# A nanobody against phosphopantetheine adenylyltransferase

The binder covered a mixed surface of phosphopantetheine adenylyltransferase from Actinomycetaceae: a helical face with exposed aromatic and aliphatic side chains, bordered by largely polar loops.

Target sequence: MTCALIAGSFDPITLGHLDLVMRASRFSEDIVVAVGMNSAKNYRFTHDQRLHMVQAVLAHFPKVRVMRMDTTLLECALEVGADVVVKGVRTGADLDWELVQATVNRDFGDIETLLMPTRPELAIVSSSLVRELLTQGMDISRYVPAAIIPLMTDNEASEKRPTLK

Starting nanobody: QVQLQESGGGLVQAGGSLRLSCAASGNTYILYVLGWYRQAPGKEREFVAAISRDGKTLYADSVKGRFTISRDNAKNTVYLQMNSLKPEDTAVYYCASIEYPYWGQGTQVTVSS

Predicted starting complex, target first:
Amino acid sequence: MTCALIAGSFDPITLGHLDLVMRASRFSEDIVVAVGMNSAKNYRFTHDQRLHMVQAVLAHFPKVRVMRMDTTLLECALEVGADVVVKGVRTGADLDWELVQATVNRDFGDIETLLMPTRPELAIVSSSLVRELLTQGMDISRYVPAAIIPLMTDNEASEKRPTLK
Amino acid sequence: QVQLQESGGGLVQAGGSLRLSCAASGNTYILYVLGWYRQAPGKEREFVAAISRDGKTLYADSVKGRFTISRDNAKNTVYLQMNSLKPEDTAVYYCASIEYPYWGQGTQVTVSS
């Protein structure tokens, strides 16, 4: 039985992430989705918010475990007993970066990396796009799982009511 | 917050040596694999070397035998000893967390012929 690790910031989780998890479930019976904390990044949503959104989308899938990742990717993979790290790939430009990480995973942790080509219809879907649309007050419903929409507007308006519709 | 600060760059003649330092601060336990990338003018950023917390190393073929990466975990500092420098080593050198592609500001290395 293969244990697959899918790690990311999920700021926020998108339909692209959901598709990746669902496709991984076709070959793995144990999928760990790890929500990362990288203090060097500027996140739109707090770690607890991102974890909650991922849980709202994925926690009811029987093959999926959602967890907080407070460690590095490699340390997390070793701790959960992952056999493979699964990543989505959009372009050849991203591949050079991913090959270095895959080599590090194998040489330093004996962890394999599987790269999954993104479906063409989801190629534009990214957390960066969603964050940009939110900044501009634009509709994001085409890019994210419906379950997280109420969670985003509630958190965005912590002291004030959201203007998003 | 993690900060990566490079130092030690400069101008050196071909055949010479430089030692780069990268001081890491903040949440340092997430810094399991640290390393160096470089970017020459008009070229894409390329991998140079990496080192894990427990001392495993990986080098790009272009620098093997000339560069040595080392790490002082107590100081959260990574070093790149660059020997037998060539003009093609001229670049901005960036310290990076390899597992999370975060970059420092970079330090210029210029190797004159």

All structures and binding effects described here came from calculation, with no experimental measurement. Residues are numbered sequentially along each chain, not by an antibody scheme. Every change was in the binder, and each mutant was built from and compared with the best design so far.

At the start, the binder's CDR1 and CDR3 met the target's M69 to E75 stretch, and CDR2 lay against target F108. Framework residues covered target W97 and V100.

## CDR3 and CDR2 near target T72 and F108

The first mutant carried E99R in CDR3. The glutamate had hydrogen-bonded to target T72 and the L74 backbone, and rested against T72 and Q101. Predicted binding was greatly reduced, and the complex could not be modelled reliably. In this setting, losing the glutamate's hydrogen bonds may have cost more than arginine could repay.

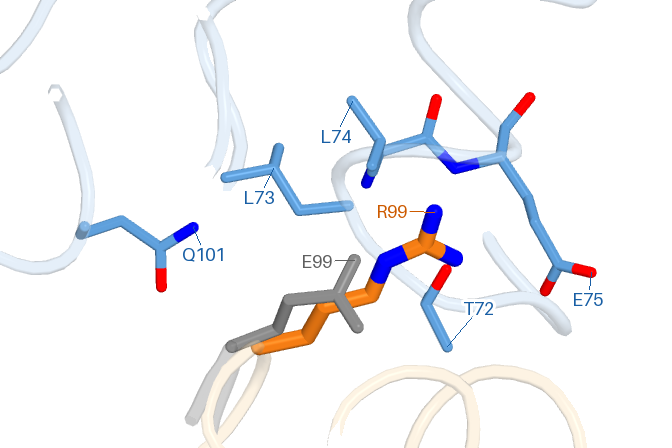
E99R overlaid on the earlier pose near target T72, L74 and Q101, with the old side chain gray, the new one orange and target residues blue. Dashes in these pictures mark polar contacts in a single prediction; the description keeps to bonds found in a majority of the models.

The next mutant paired S52Q in CDR2 with Y100R in CDR3. The serine had touched target F108, while the tyrosine lay against target M69 and T72 and hydrogen-bonded to the T71 backbone. Predicted affinity fell. With no dependable pose, the cost could not be assigned to either change.

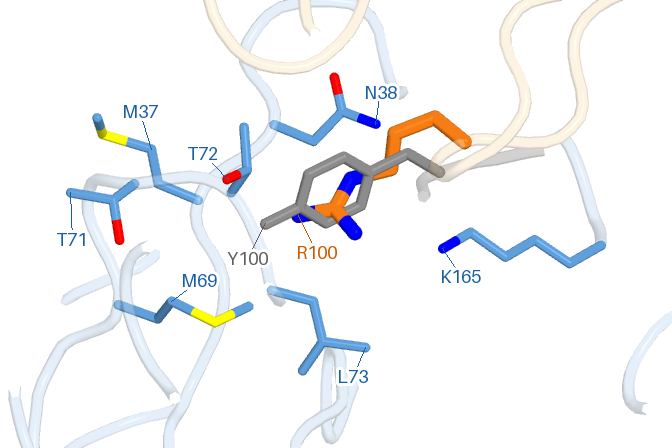
Y100R beside target M69, T71 and T72.

S52Y and K56F put aromatic rings at two CDR2 positions that had contacted target F108, the lysine also hydrogen-bonding to its backbone. The pair was predicted to be deleterious, and the binding mode became uncertain. Phenylalanine cannot donate a side-chain hydrogen bond, and the rings may have crowded the site.

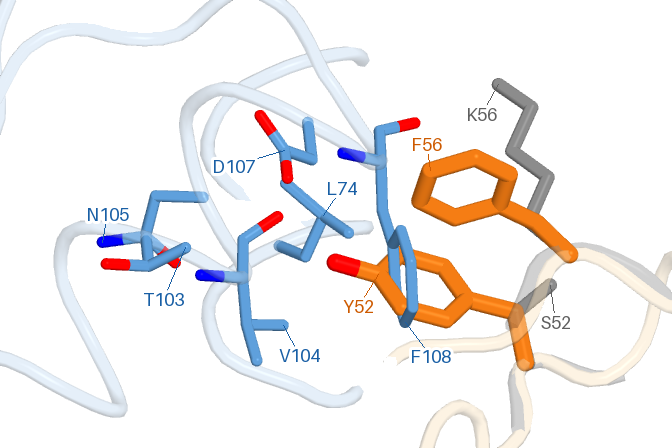
K56F and S52Y overlaid on the earlier pose near target D107 and F108.

S52I alone replaced the serine next to target F108 with a branched hydrophobic residue. This mutant was inferior by the score and had no clear placement. Every replacement tried at binder position 52 was larger than serine, so space there may be limited, although only this mutant isolated the position.

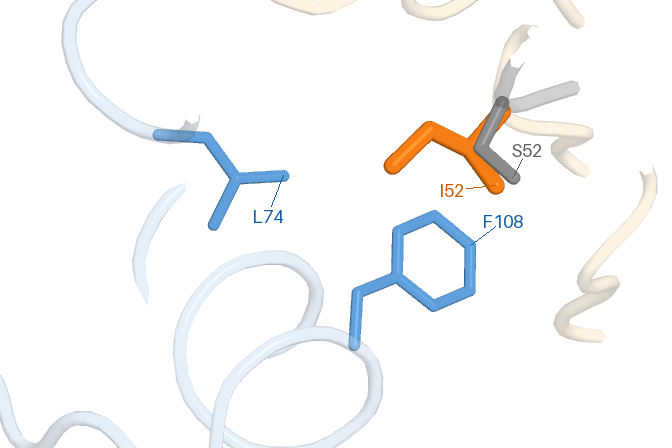
S52I with target L74 and F108.

## CDR1 and CDR3 along the helical face

Three CDR1 changes came together in I30N, Y32S and V33L. The isoleucine had grazed target N38, D70 and T72, the tyrosine had covered T72, L74 and E75, and the valine had met V104 and F108. The result was a predicted loss, with no trustworthy structure. Lost aromatic packing or crowding by leucine could have contributed.

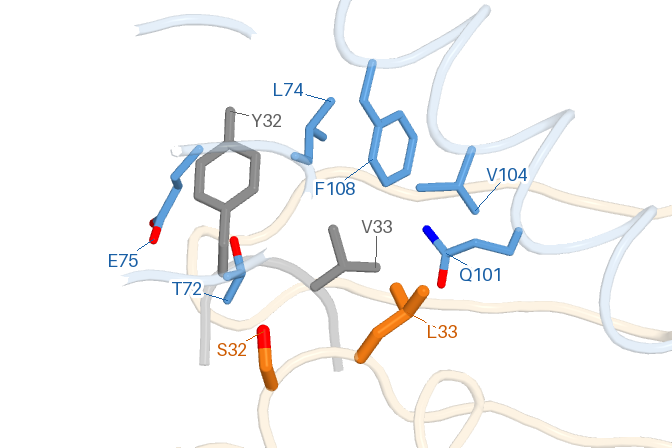
V33L and Y32S among target T72, L74, E75, V104 and F108.

P101R replaced a CDR3 proline that had rested on target W97. Predicted binding was improved, and the change was kept. The arginine still lay against W97 and added a salt bridge to target D94. Its long chain and positive tip probably suited an aromatic ring with an acid nearby. Elsewhere, binder Y32 lost contact with target E75, and binder E99 lost its hydrogen bond and packing with target T72.

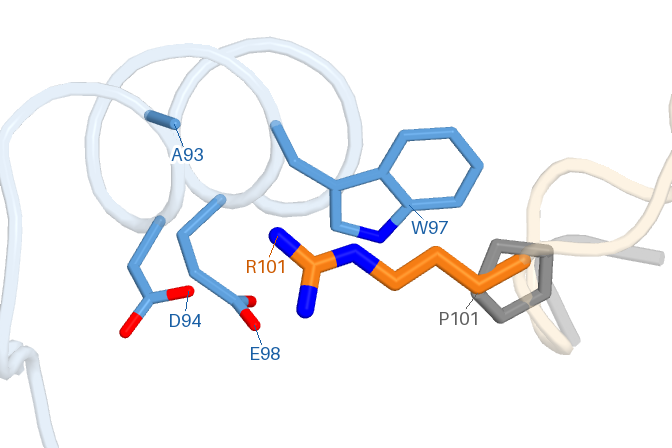
P101R beside target D94 and W97.

The following mutant combined Y29M in CDR1 with E99R. The tyrosine had contacted target T71, and the glutamate by now only brushed target T72, L73, L74 and Q101. Predicted affinity rose, and both changes were carried forward. Methionine kept the T71 contact, while arginine hydrogen-bonded to target Q101 and N105 and lay along V104. Binder N27 gained a hydrogen bond to target S39, though binder V33, Y37 and Y102 lost packing on target V104, W97 and A40, respectively.

E99R had been costly in the starting design. Here the glutamate had less to give up, which may explain the difference, but Y29M could also have helped.

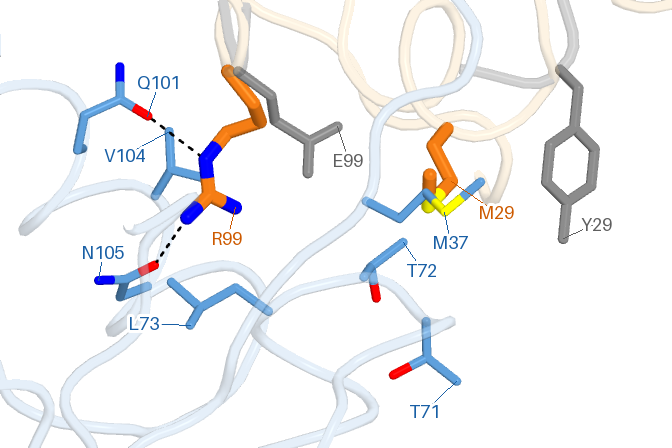
Y29M and E99R near target T71, Q101, V104 and N105, with the old binder overlaid on the new pose.

## Around target F108 and W97

T57F and L58Y in CDR2 were tried with R101Y. The threonine had only skimmed target F108, the leucine had sat against T103 and F108, and the arginine had engaged D94 and W97. A large predicted loss followed, and the model did not settle on a pose. Added bulk near F108 and removal of the charge near D94 were both plausible causes.

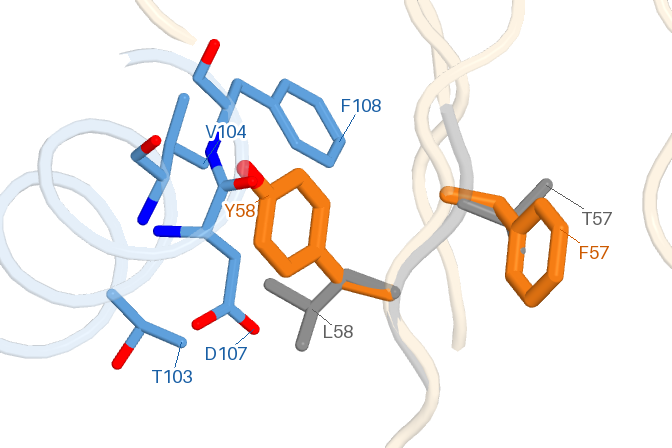
L58Y and T57F overlaid on the earlier pose near target T103 and F108.

V33L and L58I altered two aliphatic residues touching target F108, the leucine also touching T103. Predicted affinity fell sharply, leaving the placement in doubt. Both changes preserved hydrophobic character, so shape probably mattered here, though their separate effects were unknown.

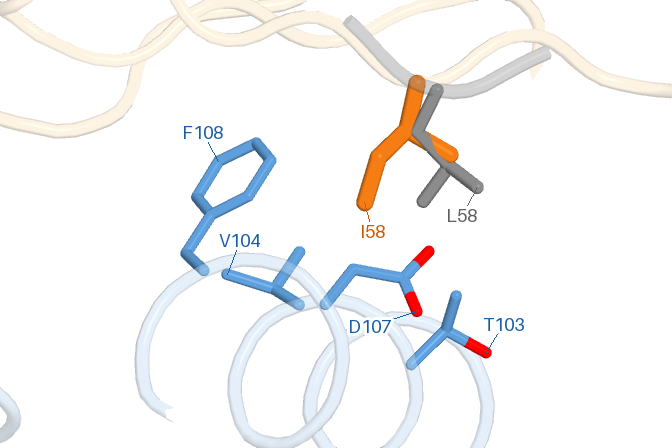
L58I beside target T103 and F108.

R101W alone exchanged the arginine that contacted target D94 and W97 for tryptophan. It was predicted to be strongly deleterious, and no reliable complex emerged. The rigid, neutral ring could not form the salt bridge and may have fitted poorly against W97.

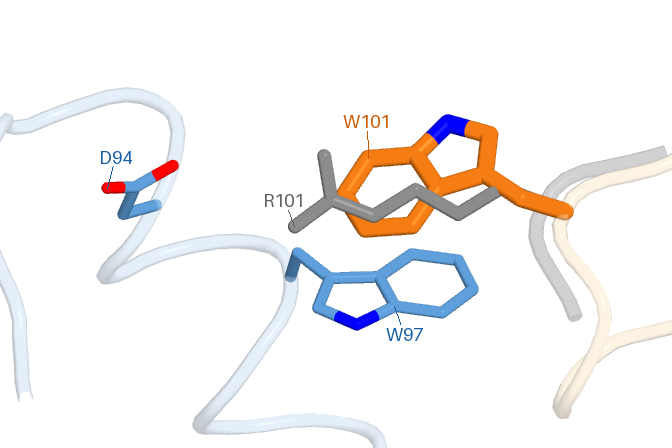
R101W overlaid on the earlier pose at target D94 and W97.

The next mutant contained I51V, R101F and Y102L. The CDR2 isoleucine had been in marginal contact with target F108, the arginine had engaged D94 and W97, and the CDR3 tyrosine had grazed N38 and A40. It was far inferior by the score. Phenylalanine still met target W97 but made no salt bridge, and neither the valine nor the leucine held a consistent contact. This suggested that covering W97 was not enough, although the other changes confounded the comparison.

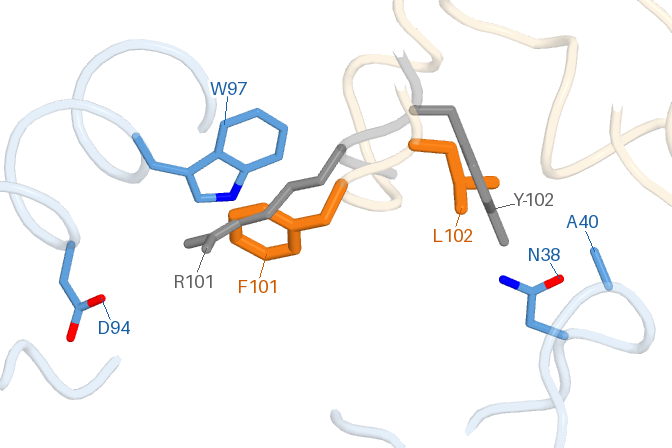
R101F and Y102L with target N38, A40, D94 and W97.

## Target N38, Q101 and their neighbours

I30A and L31Y in CDR1 accompanied the reversion R99E. The isoleucine had rested on target N38, the leucine had no persistent contact, and the arginine had engaged Q101, V104 and N105. Predicted binding was reduced. Neither new CDR1 residue engaged the target, and glutamate made only a backbone hydrogen bond to target Q101, while binder I98 lost its own bond to that residue. New packing by binder N27, Y32 and V33 on target S39, L74 and V104, respectively, apparently did not compensate.

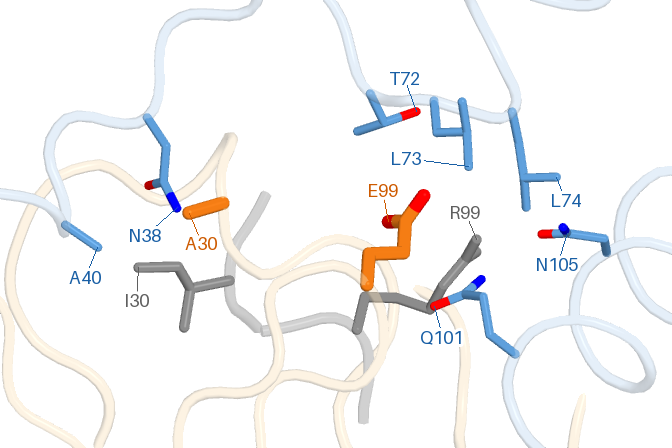
R99E and I30A with target N38, Q101 and N105.

M29Y and R101P restored two starting residues, alongside I30A. The methionine had touched target T71, the isoleucine N38, and the arginine D94 and W97. Predicted affinity dropped steeply, and the pose was unresolved. Like the first mutant, this one combined binder R99 with Y29 and P101, hinting that R99 depended on its neighbours.

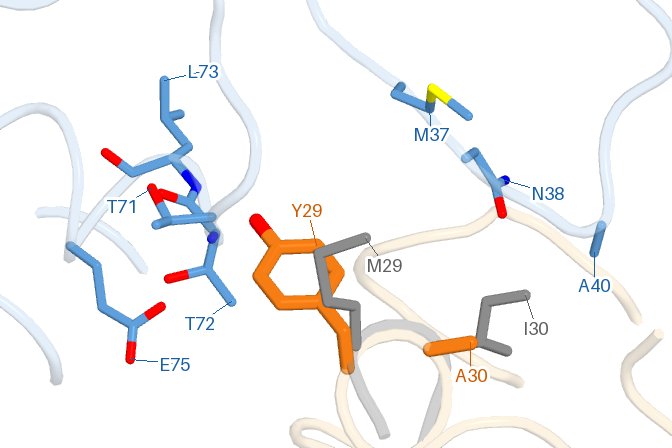
M29Y and I30A overlaid on the earlier pose near target N38 and T71.

R99E was then made alone, removing the arginine that hydrogen-bonded to target Q101 and N105 and lay along V104. The outcome was a predicted loss. Glutamate merely rested against Q101, although binder V33 regained target V104. This isolated the value of arginine in this background, probably because it could reach and donate hydrogen bonds to both target amides.

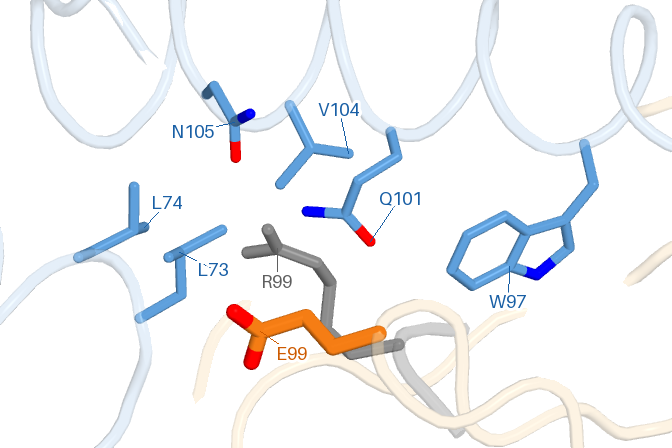
R99E near target Q101, V104 and N105.

S97T and Y100R changed two lightly engaged CDR3 residues: the serine had brushed target W97, and the tyrosine N38 and W97. Predicted binding was severely reduced, with no credible placement. Those faint contacts did not explain so large an effect, though arginine may have been repelled by target K41.

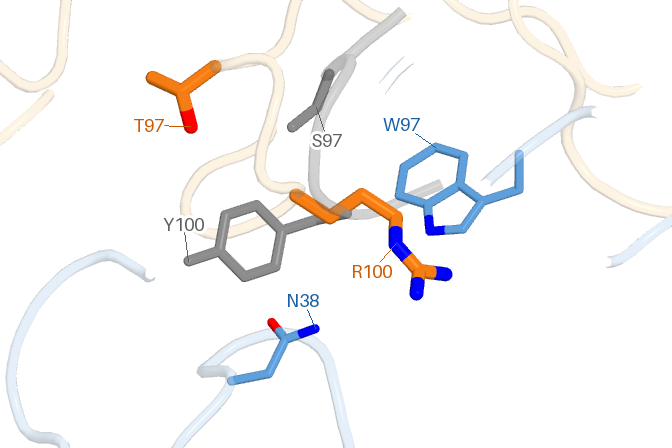
Y100R and S97T beside target N38 and W97.

## The edges of the interface

I51V shortened the CDR2 isoleucine that had just reached target F108. It was predicted to be about neutral and was not kept. Valine made no lasting contact, suggesting that the original one mattered little. The earlier loss with I51V, R101F and Y102L therefore probably arose in CDR3.

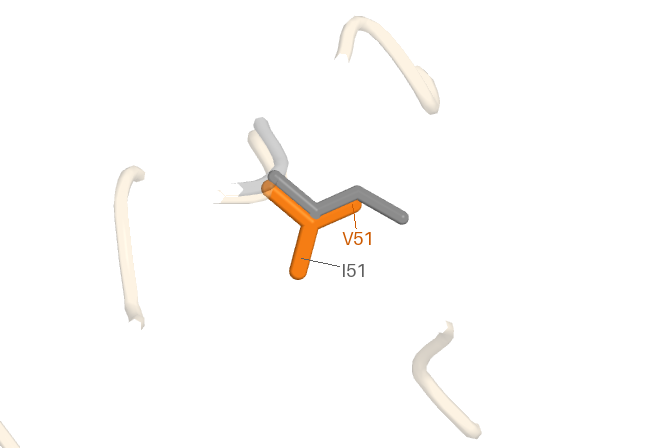
I51V, with no target residue close enough to be drawn.

Y32A, D54E and Y100E changed one residue in each CDR. By this stage, binder Y32 and D54 had no regular target contact, and binder Y100 only grazed target N38 and W97. The combination was predicted to be beneficial, and all three changes were kept. Binder E100 hydrogen-bonded to target N38 and formed a salt bridge with K41, whereas binder A32 lightly touched target T72 and binder E54 stayed clear. Binder M29 also gained packing on target M37 and N38, and binder I30 on target A40. The new charge pair was the likeliest reason, but no mutant isolated it.

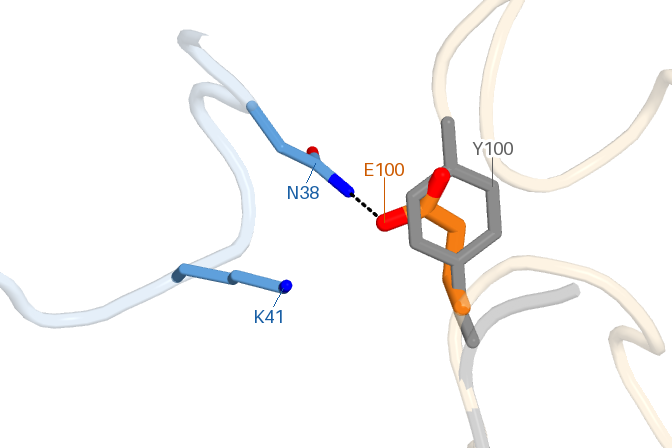
Y100E with target N38 and K41.

## What the predictions favor on this surface

The best design overall carried Y29M, Y32A, D54E, E99R, Y100E and P101R. Its predicted binding was greatly improved over the start, and its interface was modelled with confidence.

Final nanobody: QVQLQESGGGLVQAGGSLRLSCAASGNTMILAVLGWYRQAPGKEREFVAAISREGKTLYADSVKGRFTISRDNAKNTVYLQMNSLKPEDTAVYYCASIRERYWGQGTQVTVSS

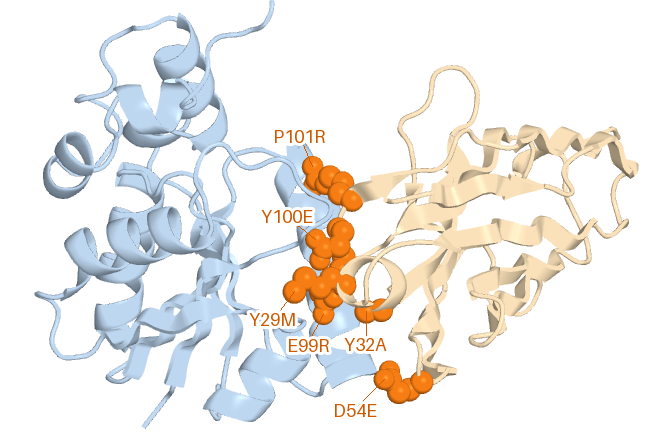
The final complex, with the target pale blue, the binder pale orange and side chains that differ from the start as orange spheres.

Along the helical face, the predictions favored arginines at binder positions 99 and 101, each supported by a single-change comparison. Binder R99 bonded to target Q101 and N105, but helped only in designs that also had binder M29 and R101. Binder R101 lay on target W97, although its earlier salt bridge to D94 was not among the final contacts.

At the target's M37 to K41 loop, the models favored polar partners with some nonpolar packing, on evidence from combined changes. Binder E100 paired with target N38 and K41, binder N27 bonded to target N38 and S39, and binder Y102 bonded to the target A40 backbone. Binder M29 spanned target M37, N38, D70 and T71, with binder I30 on target A40.

Around target F108, the predictions favored the original binder residues: a small S52, aliphatic V33 and L58, and K56 as a hydrogen-bond donor. They argued against added bulk or altered branching there, against aromatic residues at binder position 101 and, less directly, against arginine at binder position 100.